# Nanobody substitutions against a TrkA domain protein

The target is a TrkA domain protein from Actinomycetes.

Target sequence: MGKGVHIQELPGLGTRYDVDLRSSDGERVSIVVSRDGKRHLYVFTSRSDEPAAVVELTEEQARKIGAVLAGTFFTD

Starting nanobody, numbered sequentially along the chain: QVQLQESGGGLVQPGGSLRLSCAASGFTSKYDTESWVRQAPGEGREWVSDINWLFGTLFYADSVKGRFTIARDNVKNTLYLLMDSLKSDDTAVYYCARFNVTKDTDNGDFAHWGQGTQVTVSS

Structure prediction before any mutation:
Amino acid sequence: MGKGVHIQELPGLGTRYDVDLRSSDGERVSIVVSRDGKRHLYVFTSRSDEPAAVVELTEEQARKIGAVLAGTFFTD
Amino acid sequence: QVQLQESGGGLVQPGGSLRLSCAASGFTSKYDTESWVRQAPGEGREWVSDINWLFGTLFYADSVKGRFTIARDNVKNTLYLLMDSLKSDDTAVYYCARFNVTKDTDNGDFAHWGQGTQVTVSS
Repeated sequence: MGKGVHIQELPGLGTRYDVDLRSSDGERVSIVVSRDGKRHLYVFTSRSDEPAAVVELTEEQARKIGAVLAGTFFTD
Repeated sequence: QVQLQESGGGLVQPGGSLRLSCAASGFTSKYDTESWVRQAPGEGREWVSDINWLFGTLFYADSVKGRFTIARDNVKNTLYLLMDSLKSDDTAVYYCARFNVTKDTDNGDFAHWGQGTQVTVSS
């Protein structure tokens, strides 16, 4: 059961959070939170070690995306 | 499999400069992060600087910021550490190391290490 998030320290760079989506297909998302507060989002759509997409997000952009995904983004 | 070979260490006076090199051979990936780590006598390992190629980000430990510059020559597949304004506290064995951001780490350690090169700063 657990949390469904695998956490790994990346020496010097920061922390990587891995979230499995569809384990049978190797689908997963990895988010590296680097020392400068930026996020590097890696999307895997297969069992390959080659990500299908990689993007850099600022801390602010990551907060917006997180709020939208969680259904907590509100215009006030 | 990647192999790392450091060079450029030596004895230097305070205020002096050195350039360390780390030649890499074998397979490398654009998802690698390359780092310099040092270990002073009787102390643990201290991270010094990182370079991540995919996003072009550079990081420095506060203790070396403004004095050290990390750089890479893509043609030679060589990582550099340019050290200026050296102090006695910089005396250490300097290692280059790397890991692939997309792969599991071994207890948060680097996947590959060089043998180290000695830097000694003394008058």

All structures and binding effects described here are predicted by computation, and none is measured.

## The target's Y42 face and Q8–P11 segment

Design 1. What does T102E in the binder's CDR3 do?

Prediction: It is expected to give a far weaker binder. T102 rests against the target's Y42 and F44, whereas the glutamate variant cannot be placed reliably. A charge probably suits this aromatic surface poorly, especially with the target's acidic D49 nearby. The starting design remains the incumbent.

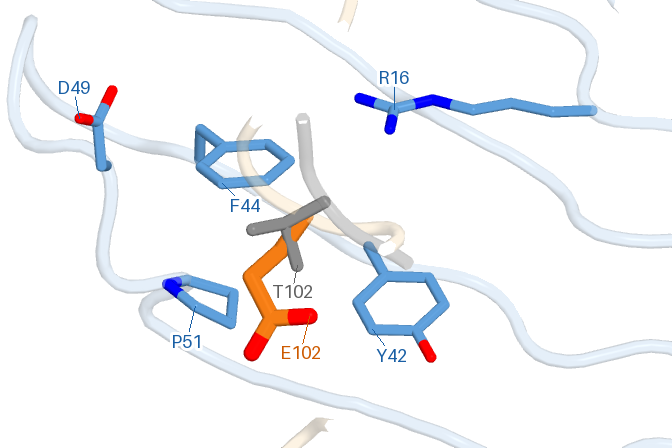
T102E beside target Y42, F44 and D49, with the old side chain gray, the new one orange and target residues blue. These views use one predicted model apiece and draw its polar contacts as dashes; the text follows the consensus of the predictions, so the two can differ.

Design 2. How does Y31D in CDR1 fare?

Prediction: Predicted affinity is far lower. The binder's Y31 lies against target Y42, E50 and P51 and hydrogen-bonds to E50. No trustworthy complex emerges with aspartate, which plausibly both loses the ring's packing and repels E50. Y31 stays.

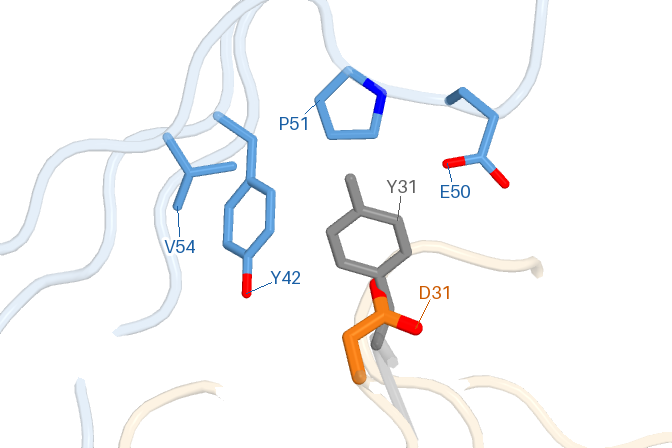
Y31D with target Y42, E50, P51 and V54.

Design 3. What follows from T105L in CDR3?

Prediction: The substitution is predicted to be beneficial. T105 hydrogen-bonds to target Q8 through both backbone and side chain. Leucine keeps the backbone bond and trades the other for packing against target Q8, L10 and P11. Covering this largely nonpolar patch seems worth more than the hydroxyl's bond. This design becomes the incumbent.

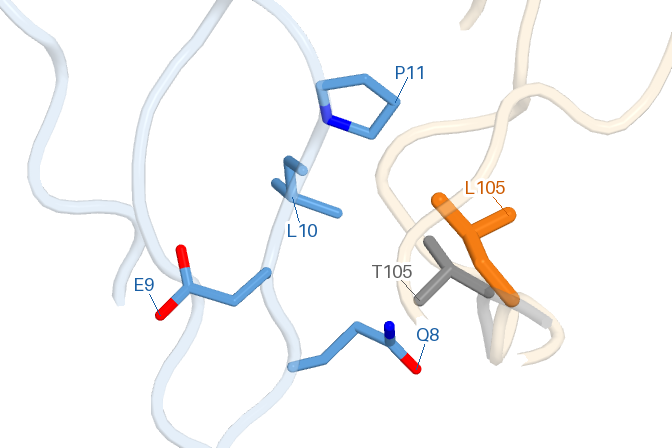
T105L along target Q8, E9, L10 and P11.

Design 4. What happens with N52L/L105G, in CDR2 and CDR3?

Prediction: The pair is predicted to be neutral. Glycine gives up L105's packing and backbone bond, only grazing target Q8 and R16. L52 brushes target H40 and Y42 as well as L13, which N52 already skims. These light touches, or new packing by binder W47, K103 and F110, may offset the loss, but the effects cannot be separated. Neither substitution is kept.

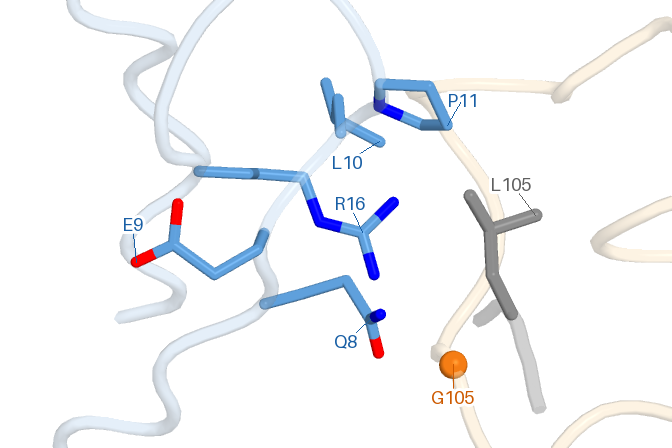
L105G near target Q8, L10, P11 and R16.

## CDR3 and its neighbours along the target's strands

Design 5. How does Y31Q/V101I compare with the incumbent?

Prediction: Predicted affinity is much lower, and the pair is dropped. Glutamine removes the ring that meets target Y42, E50 and P51. Isoleucine enlarges V101, which touches Y42 while its backbone bonds to target R16. With no dependable model of the complex, either change could be responsible.

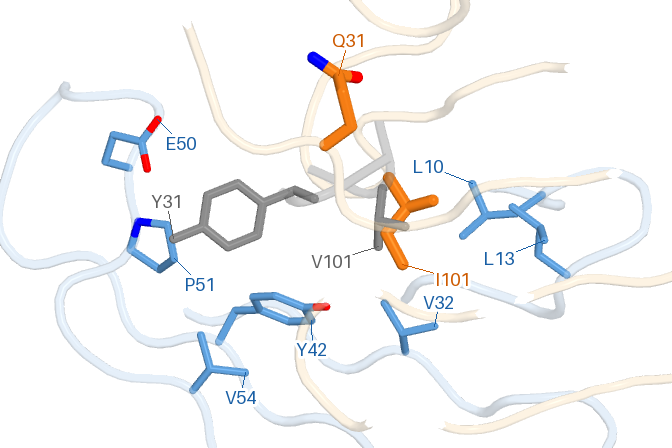
Y31Q/V101I among target L10, L13, Y42, E50 and P51.

Design 6. What does V101Q do on its own?

Prediction: A weaker binder is expected. Glutamine retains the backbone bond to target R16 and the contact with Y42. Despite some new contacts elsewhere, binder D104 loses its salt bridge to R16 and binder F99 leaves target P11. A longer, polar side chain may unsettle the loop in this mostly hydrophobic spot. V101 stays.

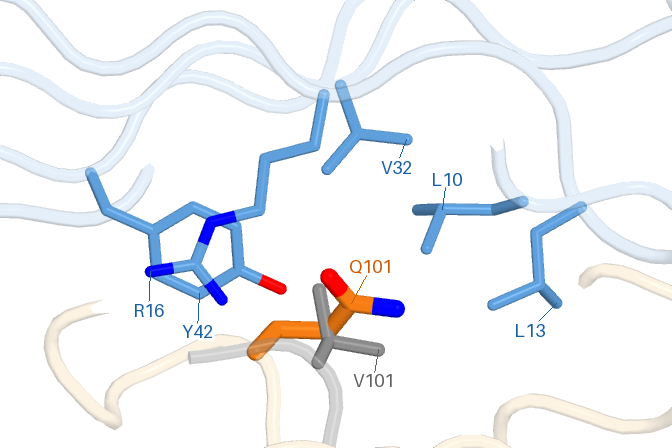
V101Q with target L10, L13, R16, V32 and Y42.

Design 7. What is the effect of F99Y/L105I, both in CDR3?

Prediction: Predicted affinity is about the same. Y99 keeps phenylalanine's contacts with target L10 and P11, loses L13, and adds a hydrogen bond to the P11 backbone. I105 keeps the backbone bond to target Q8 but packs only against L10. A gain and a loss may be cancelling. The incumbent stands.

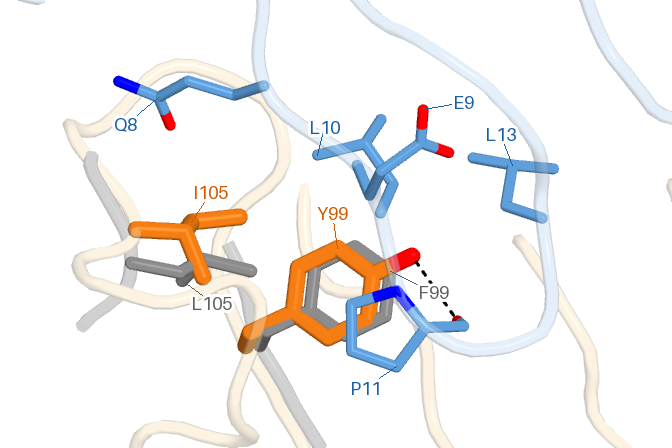
F99Y/L105I beside target Q8, L10, P11 and L13.

Design 8. How does F55Y/F99W, in CDR2 and CDR3, fare?

Prediction: It is predicted to be strongly deleterious. The binder's F55 covers target H40, V54, V55 and E56, and F99 covers L10, P11 and L13. The added hydroxyl or the bulkier indole may not fit, but the variant's placement is too uncertain to tell. Both substitutions are discarded.

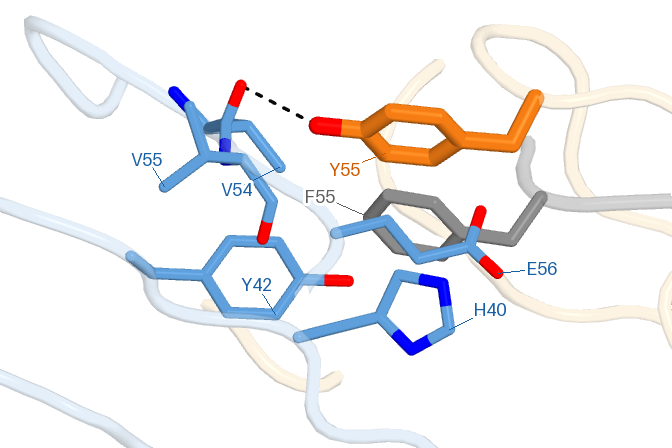
F55Y against target H40, V54, V55 and E56.

Design 9. What does L105I do alone?

Prediction: Predicted affinity is lower, so L105 stays. The binder shifts, and I105 leaves target L10 and P11 to lie among H6, I7, Q8, R16 and D18. Binder Y31 loses target Y42, and D104 loses its salt bridge. Branching close to the backbone may suit this patch less than leucine's shape does. The comparison also suggests that F99Y compensates for isoleucine in design 7.

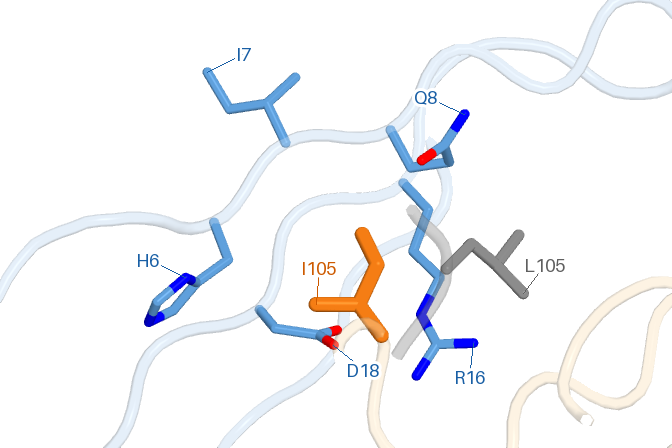
L105I, with the old binder laid onto the new pose, near target H6, I7, Q8, R16 and D18.

Design 10. What comes of V101Y/D104L in CDR3?

Prediction: This is expected to be a much weaker binder, and it is set aside. No reliable bound arrangement is found. Tyrosine may crowd valine's place beside target Y42. Leucine removes an acid close to target D18, but also forfeits the salt bridge to R16. The share of each is unknown.

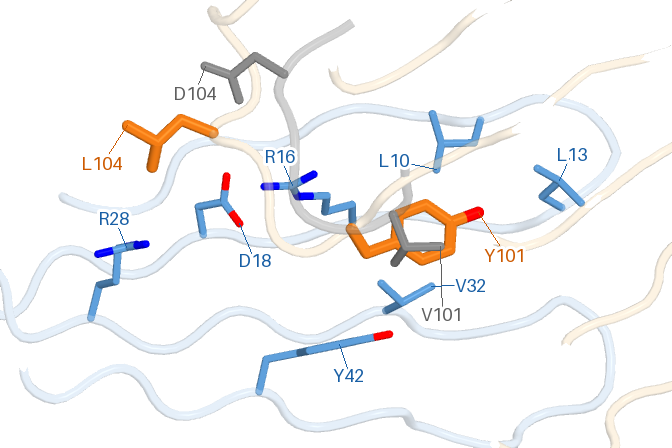
V101Y/D104L with target L13, R16, D18 and Y42.

## Around the target's P11 loop and R16

Design 11. How does F59Y/F110Y, in CDR2 and CDR3, compare?

Prediction: The pair is predicted to be neutral. Y59 keeps phenylalanine's contacts with target R35 and D36, exchanges S34 for L13, and hydrogen-bonds to D36. Y110 sits on target P11 just as F110 does. The new bond may only repay the cost of taking its partners out of water. The incumbent is unchanged.

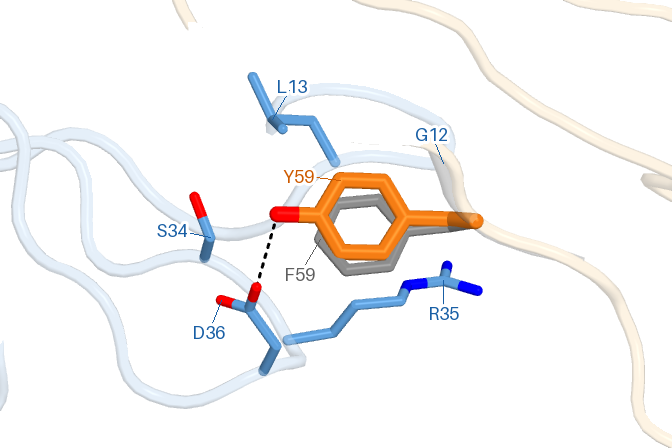
F59Y near target L13, S34, R35 and D36.

Design 12. What happens with F99Y/F110Y?

Prediction: Predicted affinity is higher. Y99 again gives up target L13 and bonds to the backbone of P11 while lying against L10 and P11. The ring at binder position 110 still contacts P11. Designs 7, 9 and 11 point to Y99 as the likelier contributor, although Y110 may help. Both pass into the new incumbent.

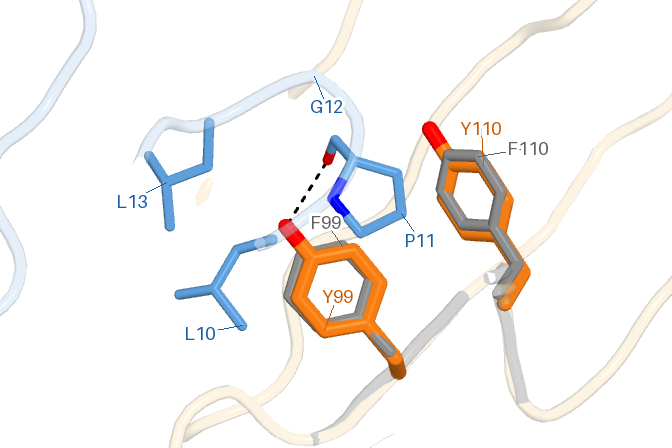
F99Y/F110Y around target L10, P11, G12 and L13.

Design 13. What does N100R/D106P in CDR3 do?

Prediction: Predicted affinity is essentially unchanged. Neither position holds a lasting contact with the target before or after, which may explain the tolerance of altered charge and backbone flexibility. Elsewhere, binder T102 gains a bond to the backbone of target D49, while a few contacts lapse, including Y31's bond to target E50. The pair is not carried forward.

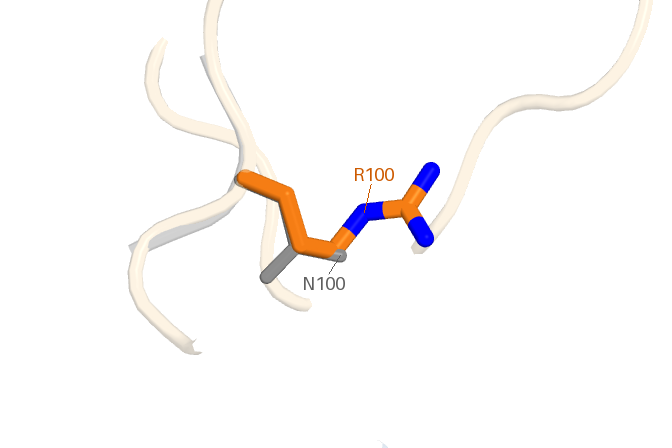
N100R, with no target residue close enough to be drawn.

Design 14. What is the effect of V101L?

Prediction: It is predicted to be strongly deleterious. Leucine preserves the backbone bond to target R16 and the packing against Y42, and binder T102 even gains a hydrogen bond, so the contacts do not explain the drop. Taken with V101Q, the result suggests a site fitted to valine's compact shape. V101 is retained.

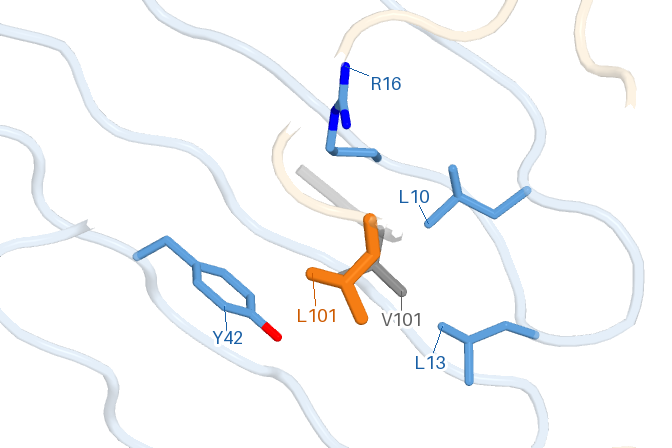
V101L among target L10, L13, R16 and Y42.

Design 15. How does Y99F/D104N fare?

Prediction: A weaker binder is expected. F99 regains target L13 but cannot bond to the P11 backbone. N104 avoids the like charge of target D18, yet reduces the salt bridge with R16 to a hydrogen bond. Either polar loss could account for the result, and the incumbent keeps Y99 and D104.

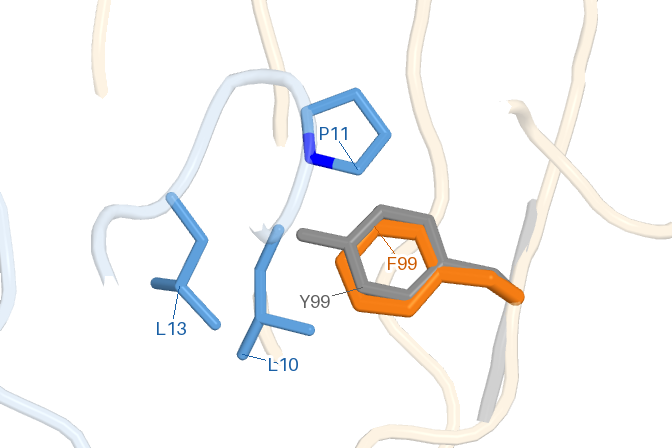
Y99F beside target L10, P11 and L13.

## The target's H40–F44 strand and nearby loops

Design 16. What follows from T33V/N52Y, in CDR1 and CDR2?

Prediction: This is expected to be a stronger binder. N52 has no stable contact in the incumbent, whereas tyrosine reaches target H40 and hydrogen-bonds to Y42. Binder position 33 only skims target L13 with either residue. Y52 is thus the more plausible cause, though it is not tested alone. Binder L54 loses target V54 and F59 loses S34, apparently at an affordable cost. This design becomes the incumbent.

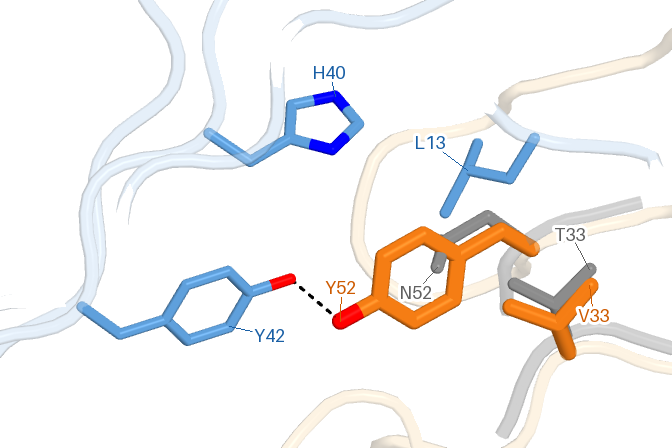
T33V/N52Y with target L13, H40 and Y42.

Design 17. How does Y99L/G108Y in CDR3 compare?

Prediction: Predicted affinity is far lower. L99 still touches target P11 but loses L10 and the hydrogen bond. Where G108 merely grazes P11, Y108 contacts target Q8 and E9 and bonds to the I7 backbone, while binder L105 loses P11. The new contacts may fail to replace Y99, or the loop may need glycine's flexibility. Neither substitution is adopted.

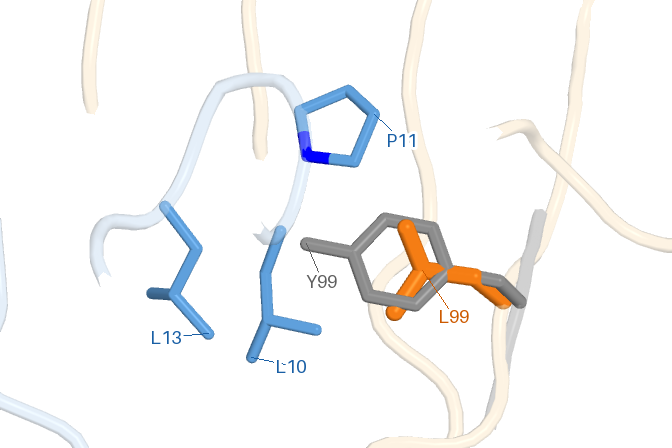
Y99L next to target L10, P11 and L13.

Design 18. What does Y31K/Y110W do?

Prediction: The pair is predicted to be deleterious. K31 forms a salt bridge with target E50 and keeps P51, but lacks tyrosine's contacts with Y42 and V54. W110 meets only target P11, as Y110 does. Charge pairing seems not to replace the ring at position 31, though tryptophan may also carry a cost. The incumbent stands.

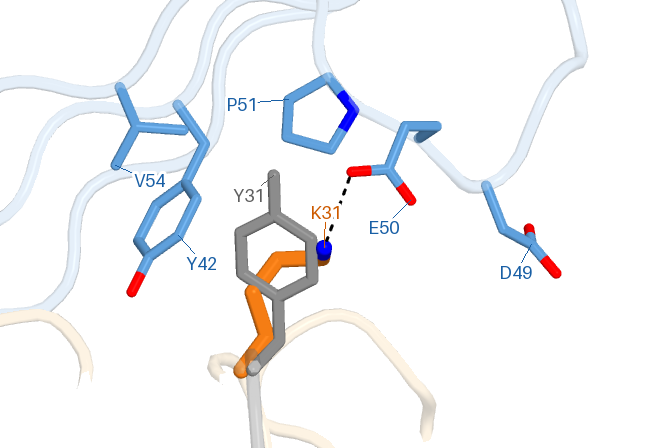
Y31K near target Y42, E50, P51 and V54.

Design 19. What happens with F55R/T102W?

Prediction: A much weaker binder is expected. R55 gains a salt bridge to target E56 but abandons H40, V54 and V55. W102 adds target R16, S30 and P51 to threonine's Y42 and F44. Meanwhile, despite gains elsewhere, binder Y31 loses its bond to target E50, Y52 leaves H40 and V101 leaves Y42. Lost hydrophobic cover, crowding by tryptophan, or both may be responsible. The pair is rejected.

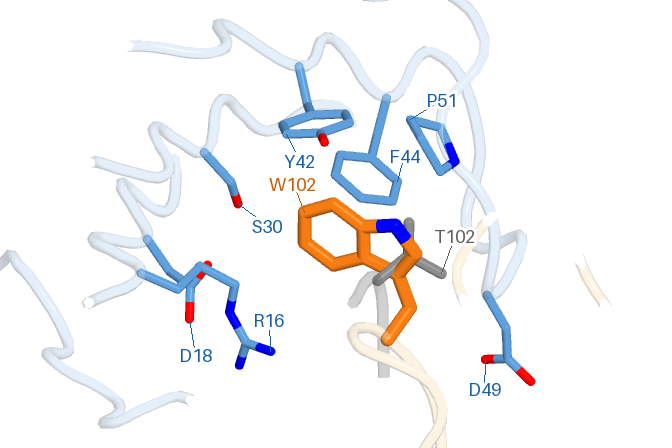
T102W among target R16, S30, Y42, F44 and P51.

## The whole interface

The best overall is design 16, which carries T33V/N52Y/F99Y/T105L/F110Y. Its predicted affinity is far higher than that of the start, and its interface is modelled with confidence.

Its sequence: QVQLQESGGGLVQPGGSLRLSCAASGFTSKYDVESWVRQAPGEGREWVSDIYWLFGTLFYADSVKGRFTIARDNVKNTLYLLMDSLKSDDTAVYYCARYNVTKDLDNGDYAHWGQGTQVTVSS

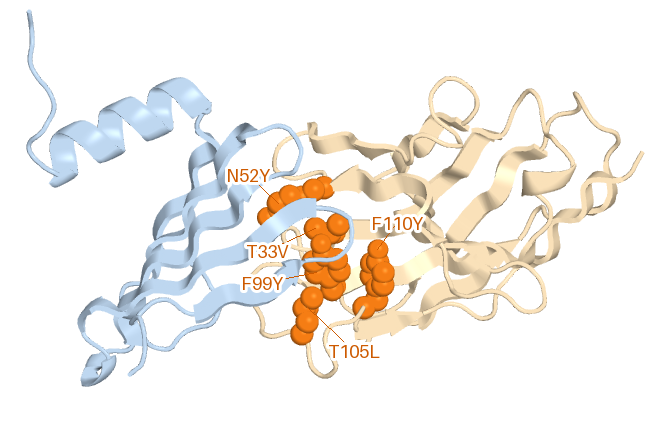
The final complex, with the target pale blue, the binder pale orange and side chains that differ from the start as orange spheres.

Along the target's Q8–P11 segment, the predictions favor nonpolar cover combined with hydrogen bonding. Binder position 105 prefers leucine to threonine or isoleucine, tyrosine at 99 reaches the P11 backbone, and a ring at 110 rests on P11. Binder W47, D50 and F59 cover the neighbouring target loops at G12, R35 and D36, though only F59 is varied.

At the target's R16 and Y42, the favored binder keeps compact valine at 101, threonine at 102 and aspartate at 104 for the salt bridge, while the backbones of 101 and 103 bond to R16. Across the target's H40, Y42 and E50–E56 surface, the predictions favor aromatic side chains: tyrosine at binder positions 31 and 52, and phenylalanine at 55.

They disfavor acids at 31 or 102, longer side chains at 101, and designs that remove the rings at 31, 55 or 99, although the evidence at 55 and 99 comes from paired substitutions. Every design that introduces tryptophan also has lower predicted affinity, again always alongside a second change. An added salt bridge or extra contacts do not appear to pay when established packing is lost with them.